User: How can a binder grip a mostly helical surface where charged side chains lie beside greasy ones? My target is a putative bacterial arylsulfate sulfotransferase-like protein.

Target: MRKHSVKIAGHQTSITLEDEFWAALQSIARTRAQTINDLVTEIDEGRGDHNLSSALRVFVLKTIQGNAQ

Starting nanobody: QVQLQESGGGLVQPGSSLRLSCAASGFGFENYSMHWVRQAPGKGPEWVSIIPSDGRQQNYATSVKGRFSISRDNPSKTLYLQMNSLRPEDSAVYYCARALFDPGGPRVGARFPYRGQGTQVTVSS

Modelled complex:
Amino acid sequence: MRKHSVKIAGHQTSITLEDEFWAALQSIARTRAQTINDLVTEIDEGRGDHNLSSALRVFVLKTIQGNAQ
Amino acid sequence: QVQLQESGGGLVQPGSSLRLSCAASGFGFENYSMHWVRQAPGKGPEWVSIIPSDGRQQNYATSVKGRFSISRDNPSKTLYLQMNSLRPEDSAVYYCARALFDPGGPRVGARFPYRGQGTQVTVSS
């Protein structure tokens, strides 16, 4: 589990995420021709009261499940 | 409140060029990827292009690659689509859009709830 610097809506911060989930986020962002910062910003906007790292893991899980169809 | 306003459409002959503009307000435009989406009569929406917030990499649908060029000007909060070598099949209403990623959503996990009213492009002899 490692700390990753991100820029969320113009503000520098960091997230702590397992290497497997971080790599999956980078791959999803690349497939969508989107920066990792842009993707995380959009997920952060929609997470409600959930912890950001948790919302990111759920997003990765659901994206992979949707792709398996 | 998120507002997007497209302009620059028109009626042109095949082989012509058009430049579409999209004026954005009510959100931090410079922090988001932006898209162009088009919809022809009787068809579902078709994704056209994306440009990331930093403008460094762009991607295009196969049908427009090499003919269309997306760009943005973050200080003026404006998105552009340069369309060259226009064909009759490019006729559609063109929308600029900001995506919202829905983890439970469709194949790409994106929906485009933030879009303008569109601008009509018609390519006809």
């Amino acid at each position: 589990m490692r700390k990753h610097s991100v820029k969320i809506a113009g503000h520098q911060t960091s997230i702590t995420l397992e290497d497997e989930f971080w790599a999956a986020l980078q791959s999803i962002a690349r497939t969508r021709a989107q920066t990792i910062n842009d993707l995380v910003t959009e997920i952060d906007e929609g997470r409600g009261d959930h912890n950001l790292s948790s919302a990111l893991r759920v997003f990765v899980l659901k994206t992979i499940q949707g792709n398996a169809q | 409140q998120v507002q997007l306003q497209e302009s620059g459409g028109g009626l042109v002959q095949p082989g012509s060029s058009l430049r579409l503009s999209c004026a954005a307000s009510g959100f931090g435009f410079e922090n988001y990827s932006m898209h162009w989406v088009r919809q022809a009569p009787g068809k579902g929406p078709e994704w056209v292009s994306i440009i990331p917030s930093d403008g460094r990499q762009q991607n295009y649908a196969t049908s427009v690659k090499g003919r269309f060029s997306i760009s943005r000007d973050n200080p003026s909060k404006t998105l552009y689509l340069q369309m060259n070598s226009l064909r009759p099949e490019d006729s559609a209403v063109y929308y600029c859009a900001r995506a919202l990623f829905d983890p439970g959503g469709p194949r790409v996990g994106a929906r485009f709830p933030y879009r303008g009213q569109g601008t009509q492009v018609t390519v006809s002899s």

Expert: In general, it has to cover nonpolar surface while giving partners to the polar groups it buries. Every structure and outcome here comes from computation rather than measurement. Numbering is sequential along each chain, without an antibody scheme.

User: Binder Ile50, in CDR2, rests against target Gln34. Rate I50F as a substitution.

Expert: Very harmful to predicted binding. The nanobody can no longer be placed reliably, perhaps because the ring is too bulky here.

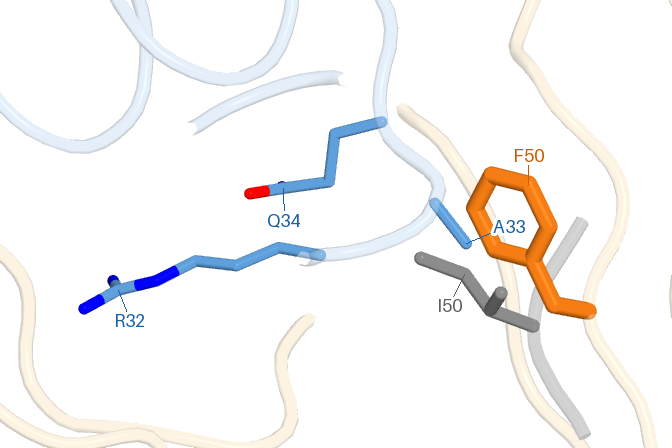
I50F, with the old side chain gray, the new one orange, and target Arg32, Ala33 and Gln34 blue. Each close-up shows one of several predicted models, with close polar atoms joined by dashes; the description keeps to bonds found in a majority of the models.

User: Binder Gly104, in CDR3, has no steady contact. Say whether G104F raises binding.

Expert: It does, greatly, in the prediction, and becomes the running best. The ring lies against target His50, Ala55 and Val58, probably covering a largely nonpolar patch that glycine leaves bare. Binder Tyr114 also gains a hydrogen bond to target Glu45.

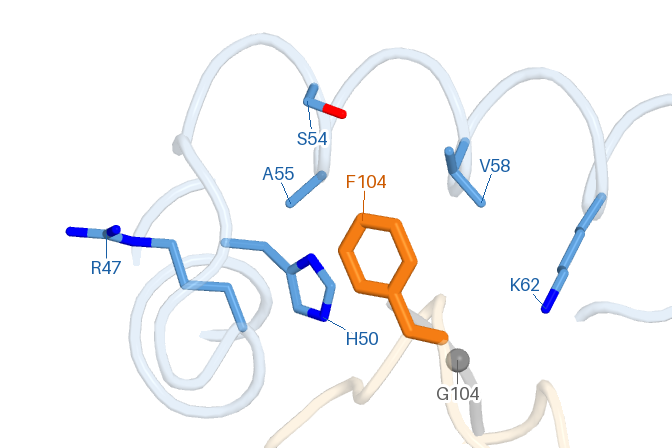
G104F near target His50, Ala55 and Val58, with the old binder laid onto the new pose.

User: Binder Gln57, in CDR2, contacts target Ala33. Would swapping the running best for Q57P improve it?

Expert: No, a predicted setback. That contact survives, but binder Asn31 loses target Gly10. Proline may constrain the backbone unfavorably.

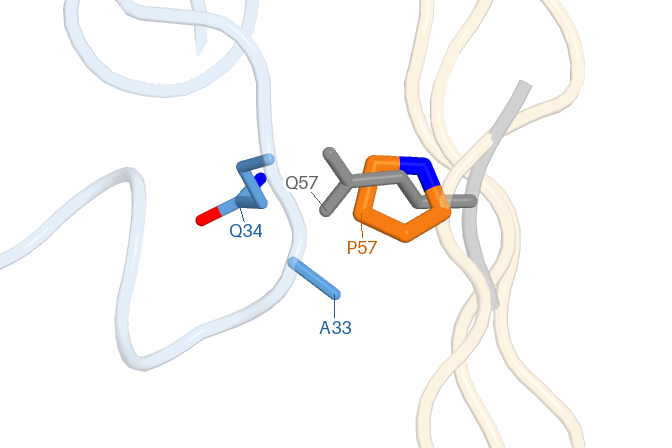
Q57P beside target Ala33 and Gln34.

User: Rate F104S, which replaces the ring on target His50, Ala55 and Val58.

Expert: Harmful, the prediction says. Serine only grazes target His50 and Lys62, and binder Pro103 loses target Phe59, despite new contacts elsewhere in the loop. Serine is probably too small and polar for this patch.

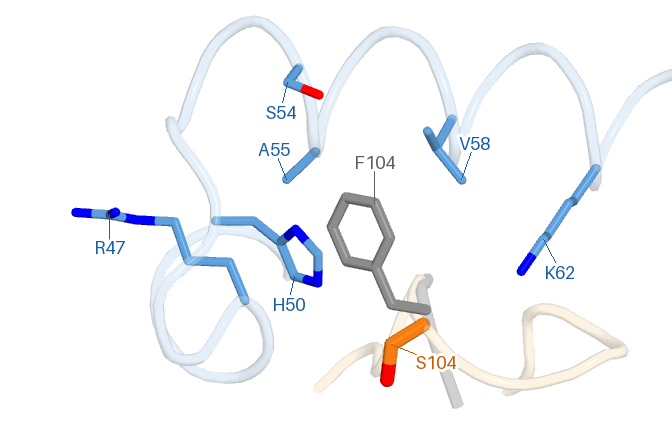
F104S among target His50, Ala55, Val58 and Lys62.

User: In the binder's CDR1, Asn31 contacts target Ala9 and Gly10, and Ser33 hydrogen-bonds to target Gln34 and Asp38. Binder Asp54 and Gln58 brush target Thr35 and Ala33, respectively. Do N31D, S33G, D54Y and Q58F together raise binding?

Expert: They don't; predicted binding falls sharply, with no dependable pose. Losing the serine hydroxyl may matter, but this step cannot assign blame.

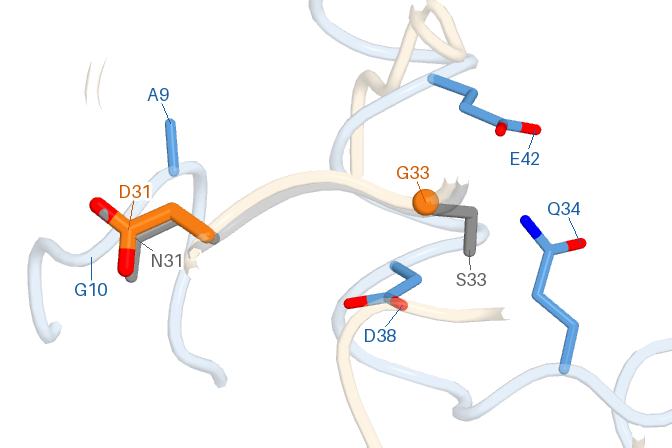
N31D and S33G laid onto the earlier pose, near target Ala9, Gly10, Gln34 and Asp38.

User: Binder Phe101, in CDR3, contacts target Arg32, Leu39, Glu42, Ile43 and Phe59, with a backbone hydrogen bond to Glu42. Would F101I improve on the running best?

Expert: Yes, a predicted improvement, and it carries forward. Isoleucine keeps the backbone bond and still meets target Glu42, Ile43 and Phe59. Its compact shape, branched next to the backbone, may fit more comfortably.

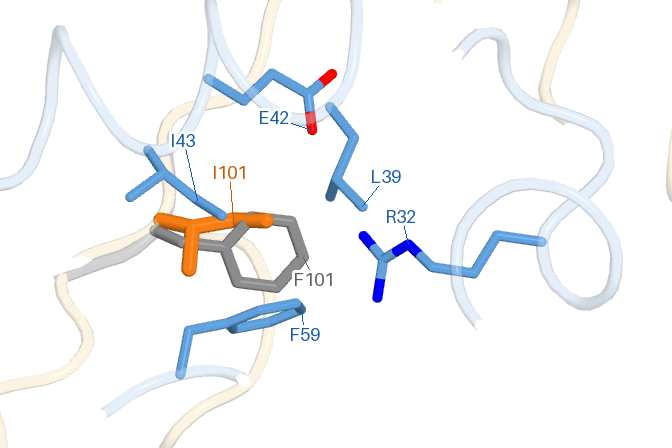
F101I among target Leu39, Glu42, Ile43 and Phe59.

User: Rate Y32Q, I50E, Q57V and F104V together. On the target, the tyrosine touches Ala9 and Thr41, the isoleucine Gln34, the glutamine Ala33, and the phenylalanine the Val58 patch.

Expert: Very harmful, as modelled, and no credible placement emerges. Removing two rings while adding a charge could undermine the packing, though the effects cannot be separated.

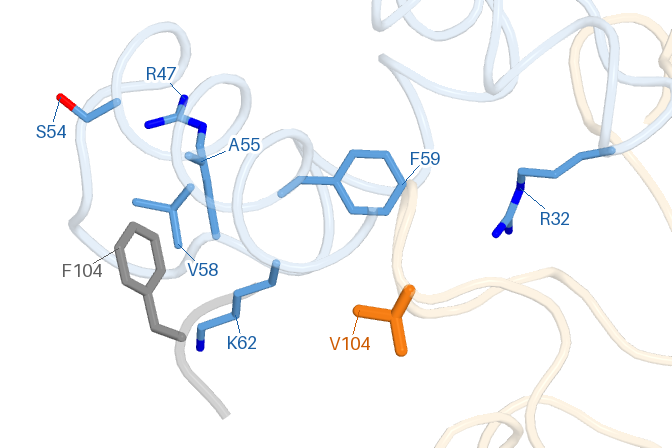
F104V laid onto the earlier pose, near target Ala55, Val58 and Phe59.

User: Binder Gln58, in CDR2, only skims target Ala33. Say whether Q58T raises binding.

Expert: It doesn't; predicted binding is flat, so it is not kept. Threonine skims the same residue, suggesting a peripheral position.

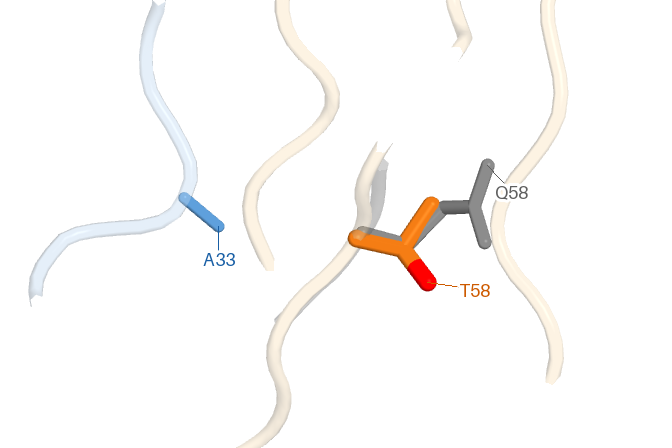
Q58T beside target Ala33.

User: Binder Ser33 hydrogen-bonds to target Gln34 and Asp38, and binder His35 to target Glu42. Binder Asn59 grazes target Thr31 through Ala33, and binder Phe104 covers its patch. Would S33L, H35K, N59E and F104W make a better binder?

Expert: No, a large predicted setback. Tryptophan still covers the patch, but the other three have no steady contact, and binder Ile50 and Gln57 lose theirs. Disruption of the polar network is a plausible cause, though nothing isolates it.

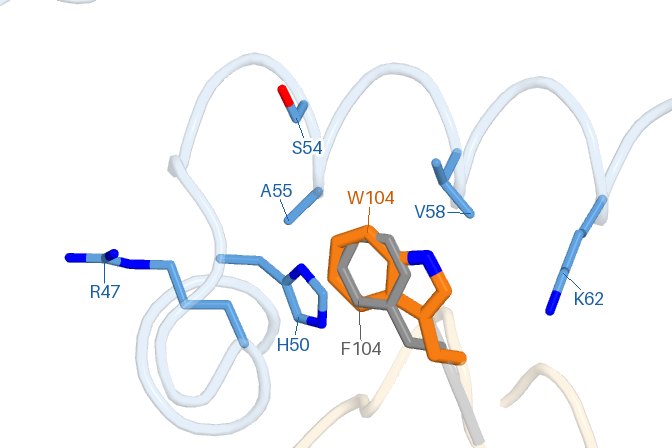
F104W near target His50, Ala55 and Val58.

User: Binder Ile101 sits against target Glu42, Ile43 and Phe59. Rate I101L.

Expert: Harmful to computed binding. Leucine keeps the same partners and the backbone bond, so the contacts don't explain the drop. Where the side chain branches may matter.

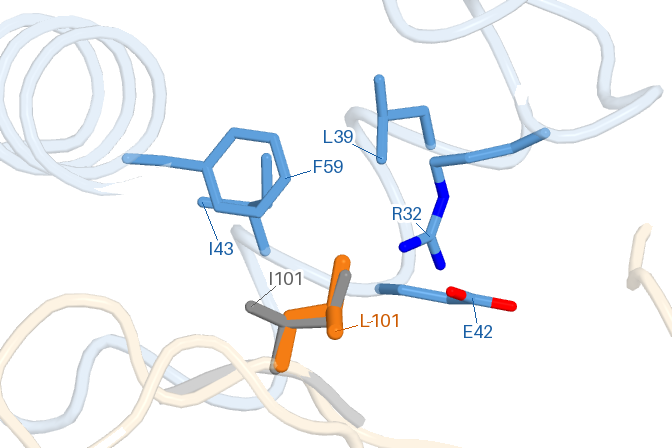
I101L among target Glu42, Ile43 and Phe59.

User: Binder Ile50 and Gln57 contact target Gln34 and Ala33, while binder Ser53 and Tyr114 hydrogen-bond to target Asp38 and Glu45, respectively. Say whether I50H, S53R, Q57L and Y114H raise binding.

Expert: They don't; they lower predicted binding steeply. Arginine forms a salt bridge with target Asp38, and binder His50 bonds to the target backbone. However, binder His114 hardly reaches target Glu45, and binder Ser33 loses target Gln34. The new bonds apparently fail to compensate.

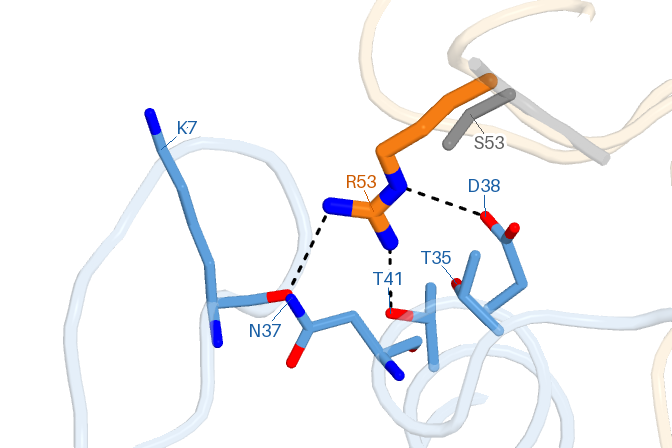
S53R near target Lys7, Asn37, Asp38 and Thr41.

User: Binder Gln57 lies against target Ala33. Would the Q57Y variant beat the running best?

Expert: No, it's a lateral change in the prediction. Tyrosine also meets target Ala33, while binder Tyr32 loses target Ala9. There seems to be room for a ring, but no reward.

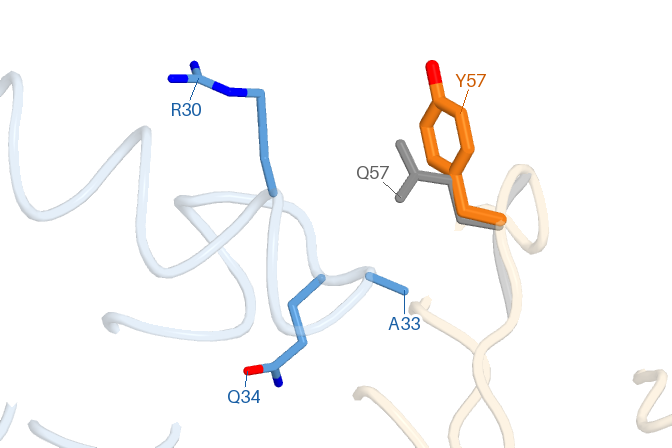
Q57Y beside target Arg30, Ala33 and Gln34.

User: Binder Pro52, in CDR2, brushes target Ala33 through Thr35 and Asp38. Binder Gln57 and Gln58 adjoin target Ala33, and binder Val108, in CDR3, contacts target Phe59 and Lys62. Rate P52S, Q57L, Q58T and V108T.

Expert: Neutral, as modelled, so none is kept. Leucine adds target Gln34, but binder Thr108 loses target Phe59, and binder Ser33 drops its backbone bond to target Asp38. Gains and losses may cancel.

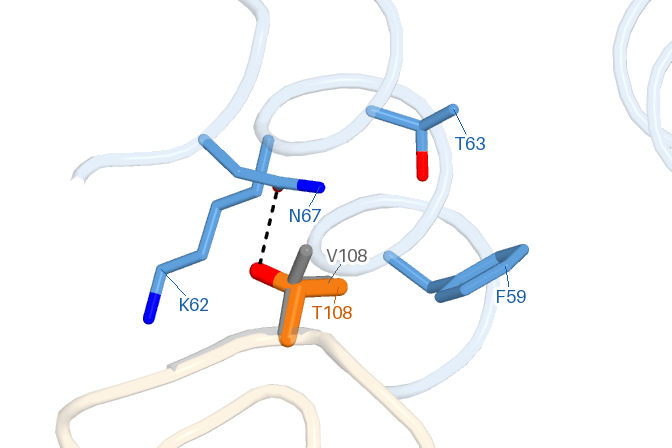
V108T near target Phe59, Lys62, Thr63 and Asn67.

User: Binder Leu100, in CDR3, rests on target Glu45 and Gly46. Does L100V, with P52S, Q57L and Q58T, raise binding?

Expert: It doesn't; expected binding is level, and the running best stands. Valine reaches only target Glu45, while the CDR2 substitutions repeat their previous contacts. The shorter side chain appears tolerable in this combination.

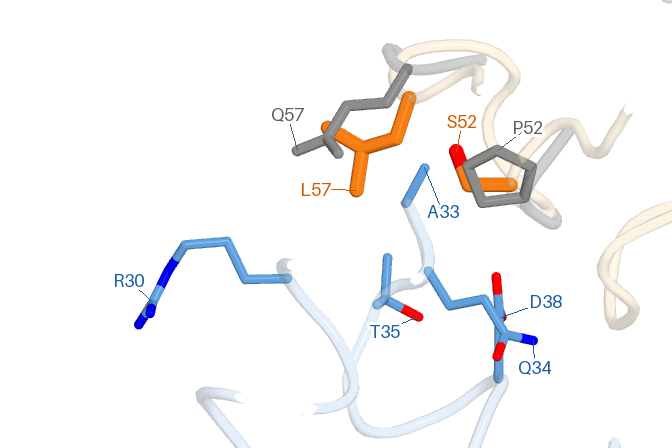
Q57L and P52S near target Ala33, Gln34, Thr35 and Asp38.

User: Binder Ala99, in CDR3, lightly touches target Glu42 and Glu45. Would A99R be an improvement?

Expert: No, a predicted sideways move, and it is not kept. Arginine forms a salt bridge with target Glu42 but also approaches target Arg32, so repulsion may offset the attraction.

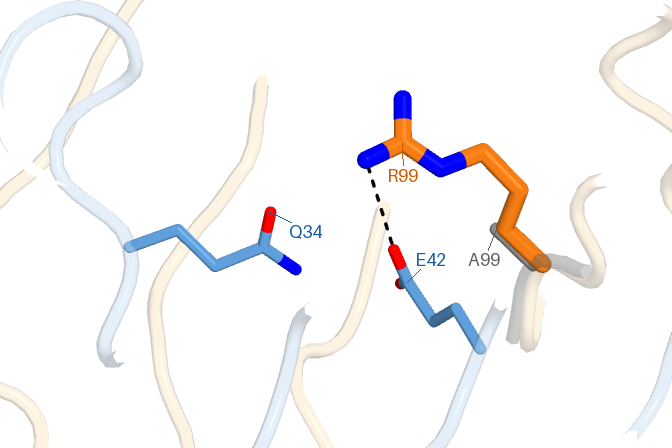
A99R near target Gln34 and Glu42.

User: Binder Pro52 and Gln58 graze the target around Ala33, while binder Gly109 and Ala110, in CDR3, make no lasting contact. Rate P52S, Q58T, G109R and A110I.

Expert: Beneficial to predicted binding, and all four carry forward. Serine settles against target Gln34, threonine still skims Ala33, arginine has no steady partner, and isoleucine brushes target Arg32 and Gln69. Binder Gln57 gains a hydrogen bond to the backbone of target Gln34, and binder Arg107 and Val108 engage target Asn67. Since P52S and Q58T also appear in neutral variants, the other two may help by reshaping CDR3, but no step isolates them.

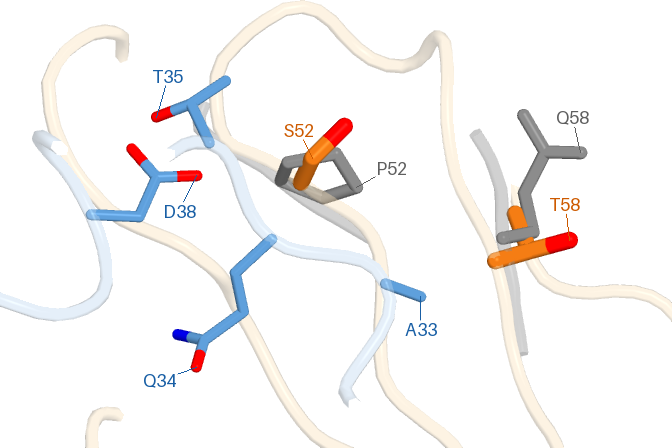
P52S and Q58T near target Ala33, Gln34, Thr35 and Asp38.

User: Binder Tyr32 contacts target Ala9 and Thr41, and binder Leu100 target Glu45 and Gly46. Binder Asp54 and Asp102 skim target Thr35 and Gly46, respectively. Say whether Y32M, D54I, L100F and D102G raise binding.

Expert: They don't; computed binding drops heavily, and the pose becomes uncertain. Losing the tyrosine ring or loosening CDR3 with glycine could contribute, though neither is tested alone.

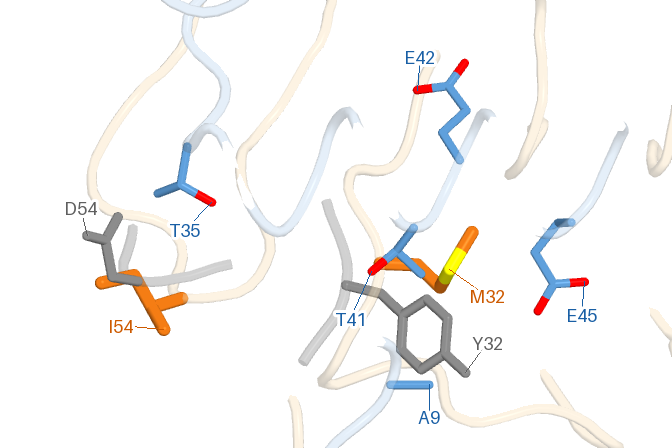
Y32M and D54I near target Ala9, Thr35 and Thr41.

User: Binder Ser53 bonds to target Asp38. Binder Ala99 and Leu100 lie by target Glu45, and binder Pro106 brushes target Lys62 and Asn67. Would S53R, A99K, L100Q and P106W improve on the running best?

Expert: No, a large predicted setback. Arginine again pairs with target Asp38, but binder Ser33 loses its hydrogen bond there. Lysine approaches the like-charged target Arg32, glutamine keeps only target Glu45, and tryptophan scarcely meets target Lys62. Both variants containing S53R disturb binder Ser33, hinting at crowding, though other substitutions accompany it each time.

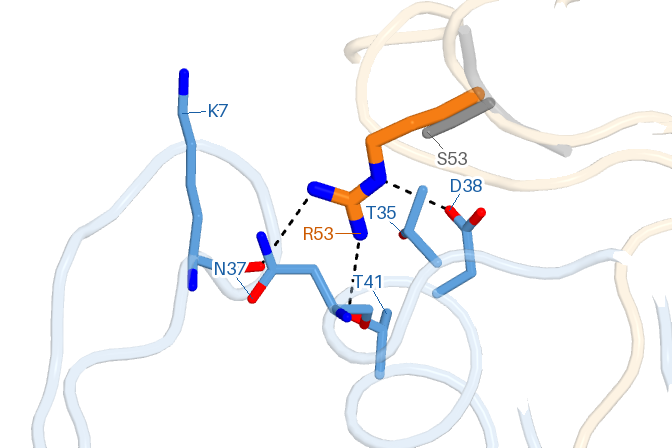
S53R among target Lys7, Thr35, Asn37, Asp38 and Thr41.

User: Which design is best overall, and what does this target want?

Expert: The best carries P52S, Q58T, F101I, G104F, G109R and A110I. It is predicted to bind far better than the start, with a confidently modelled interface.

Final nanobody: QVQLQESGGGLVQPGSSLRLSCAASGFGFENYSMHWVRQAPGKGPEWVSIISSDGRQTNYATSVKGRFSISRDNPSKTLYLQMNSLRPEDSAVYYCARALIDPFGPRVRIRFPYRGQGTQVTVSS

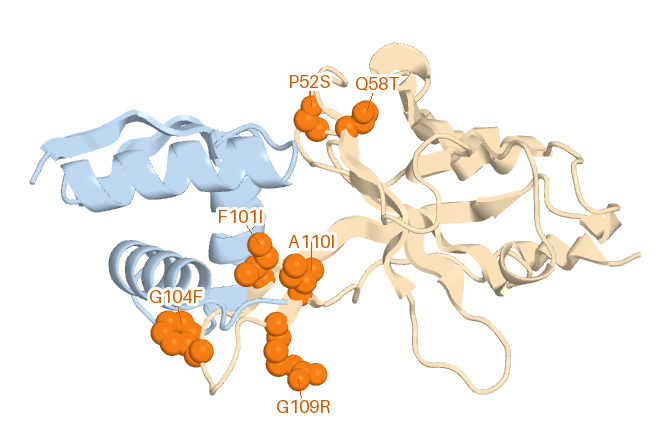
The final complex, with the target pale blue, the binder pale orange, and side chains that differ from the start as orange spheres.

The predictions favor nonpolar CDR3 side chains on the target's helices: phenylalanine at binder position 104, over target His50, Ala55 and Val58, and isoleucine rather than leucine or phenylalanine at binder position 101, against target Ile43 and Phe59. Binder Pro103 and Val108 extend that cover.

They also favor keeping partners for the target's acids: binder Ser33 and Ser53 for target Asp38, binder His35 for target Glu42, and binder Arg98 and Tyr114 for target Glu45. Binder positions 57 and 58 allow some variety.

In the binder, they disfavor phenylalanine at 50, proline at 57 and serine at 104. Added salt bridges bring no predicted gain where a like charge sits nearby or existing hydrogen bonds are lost.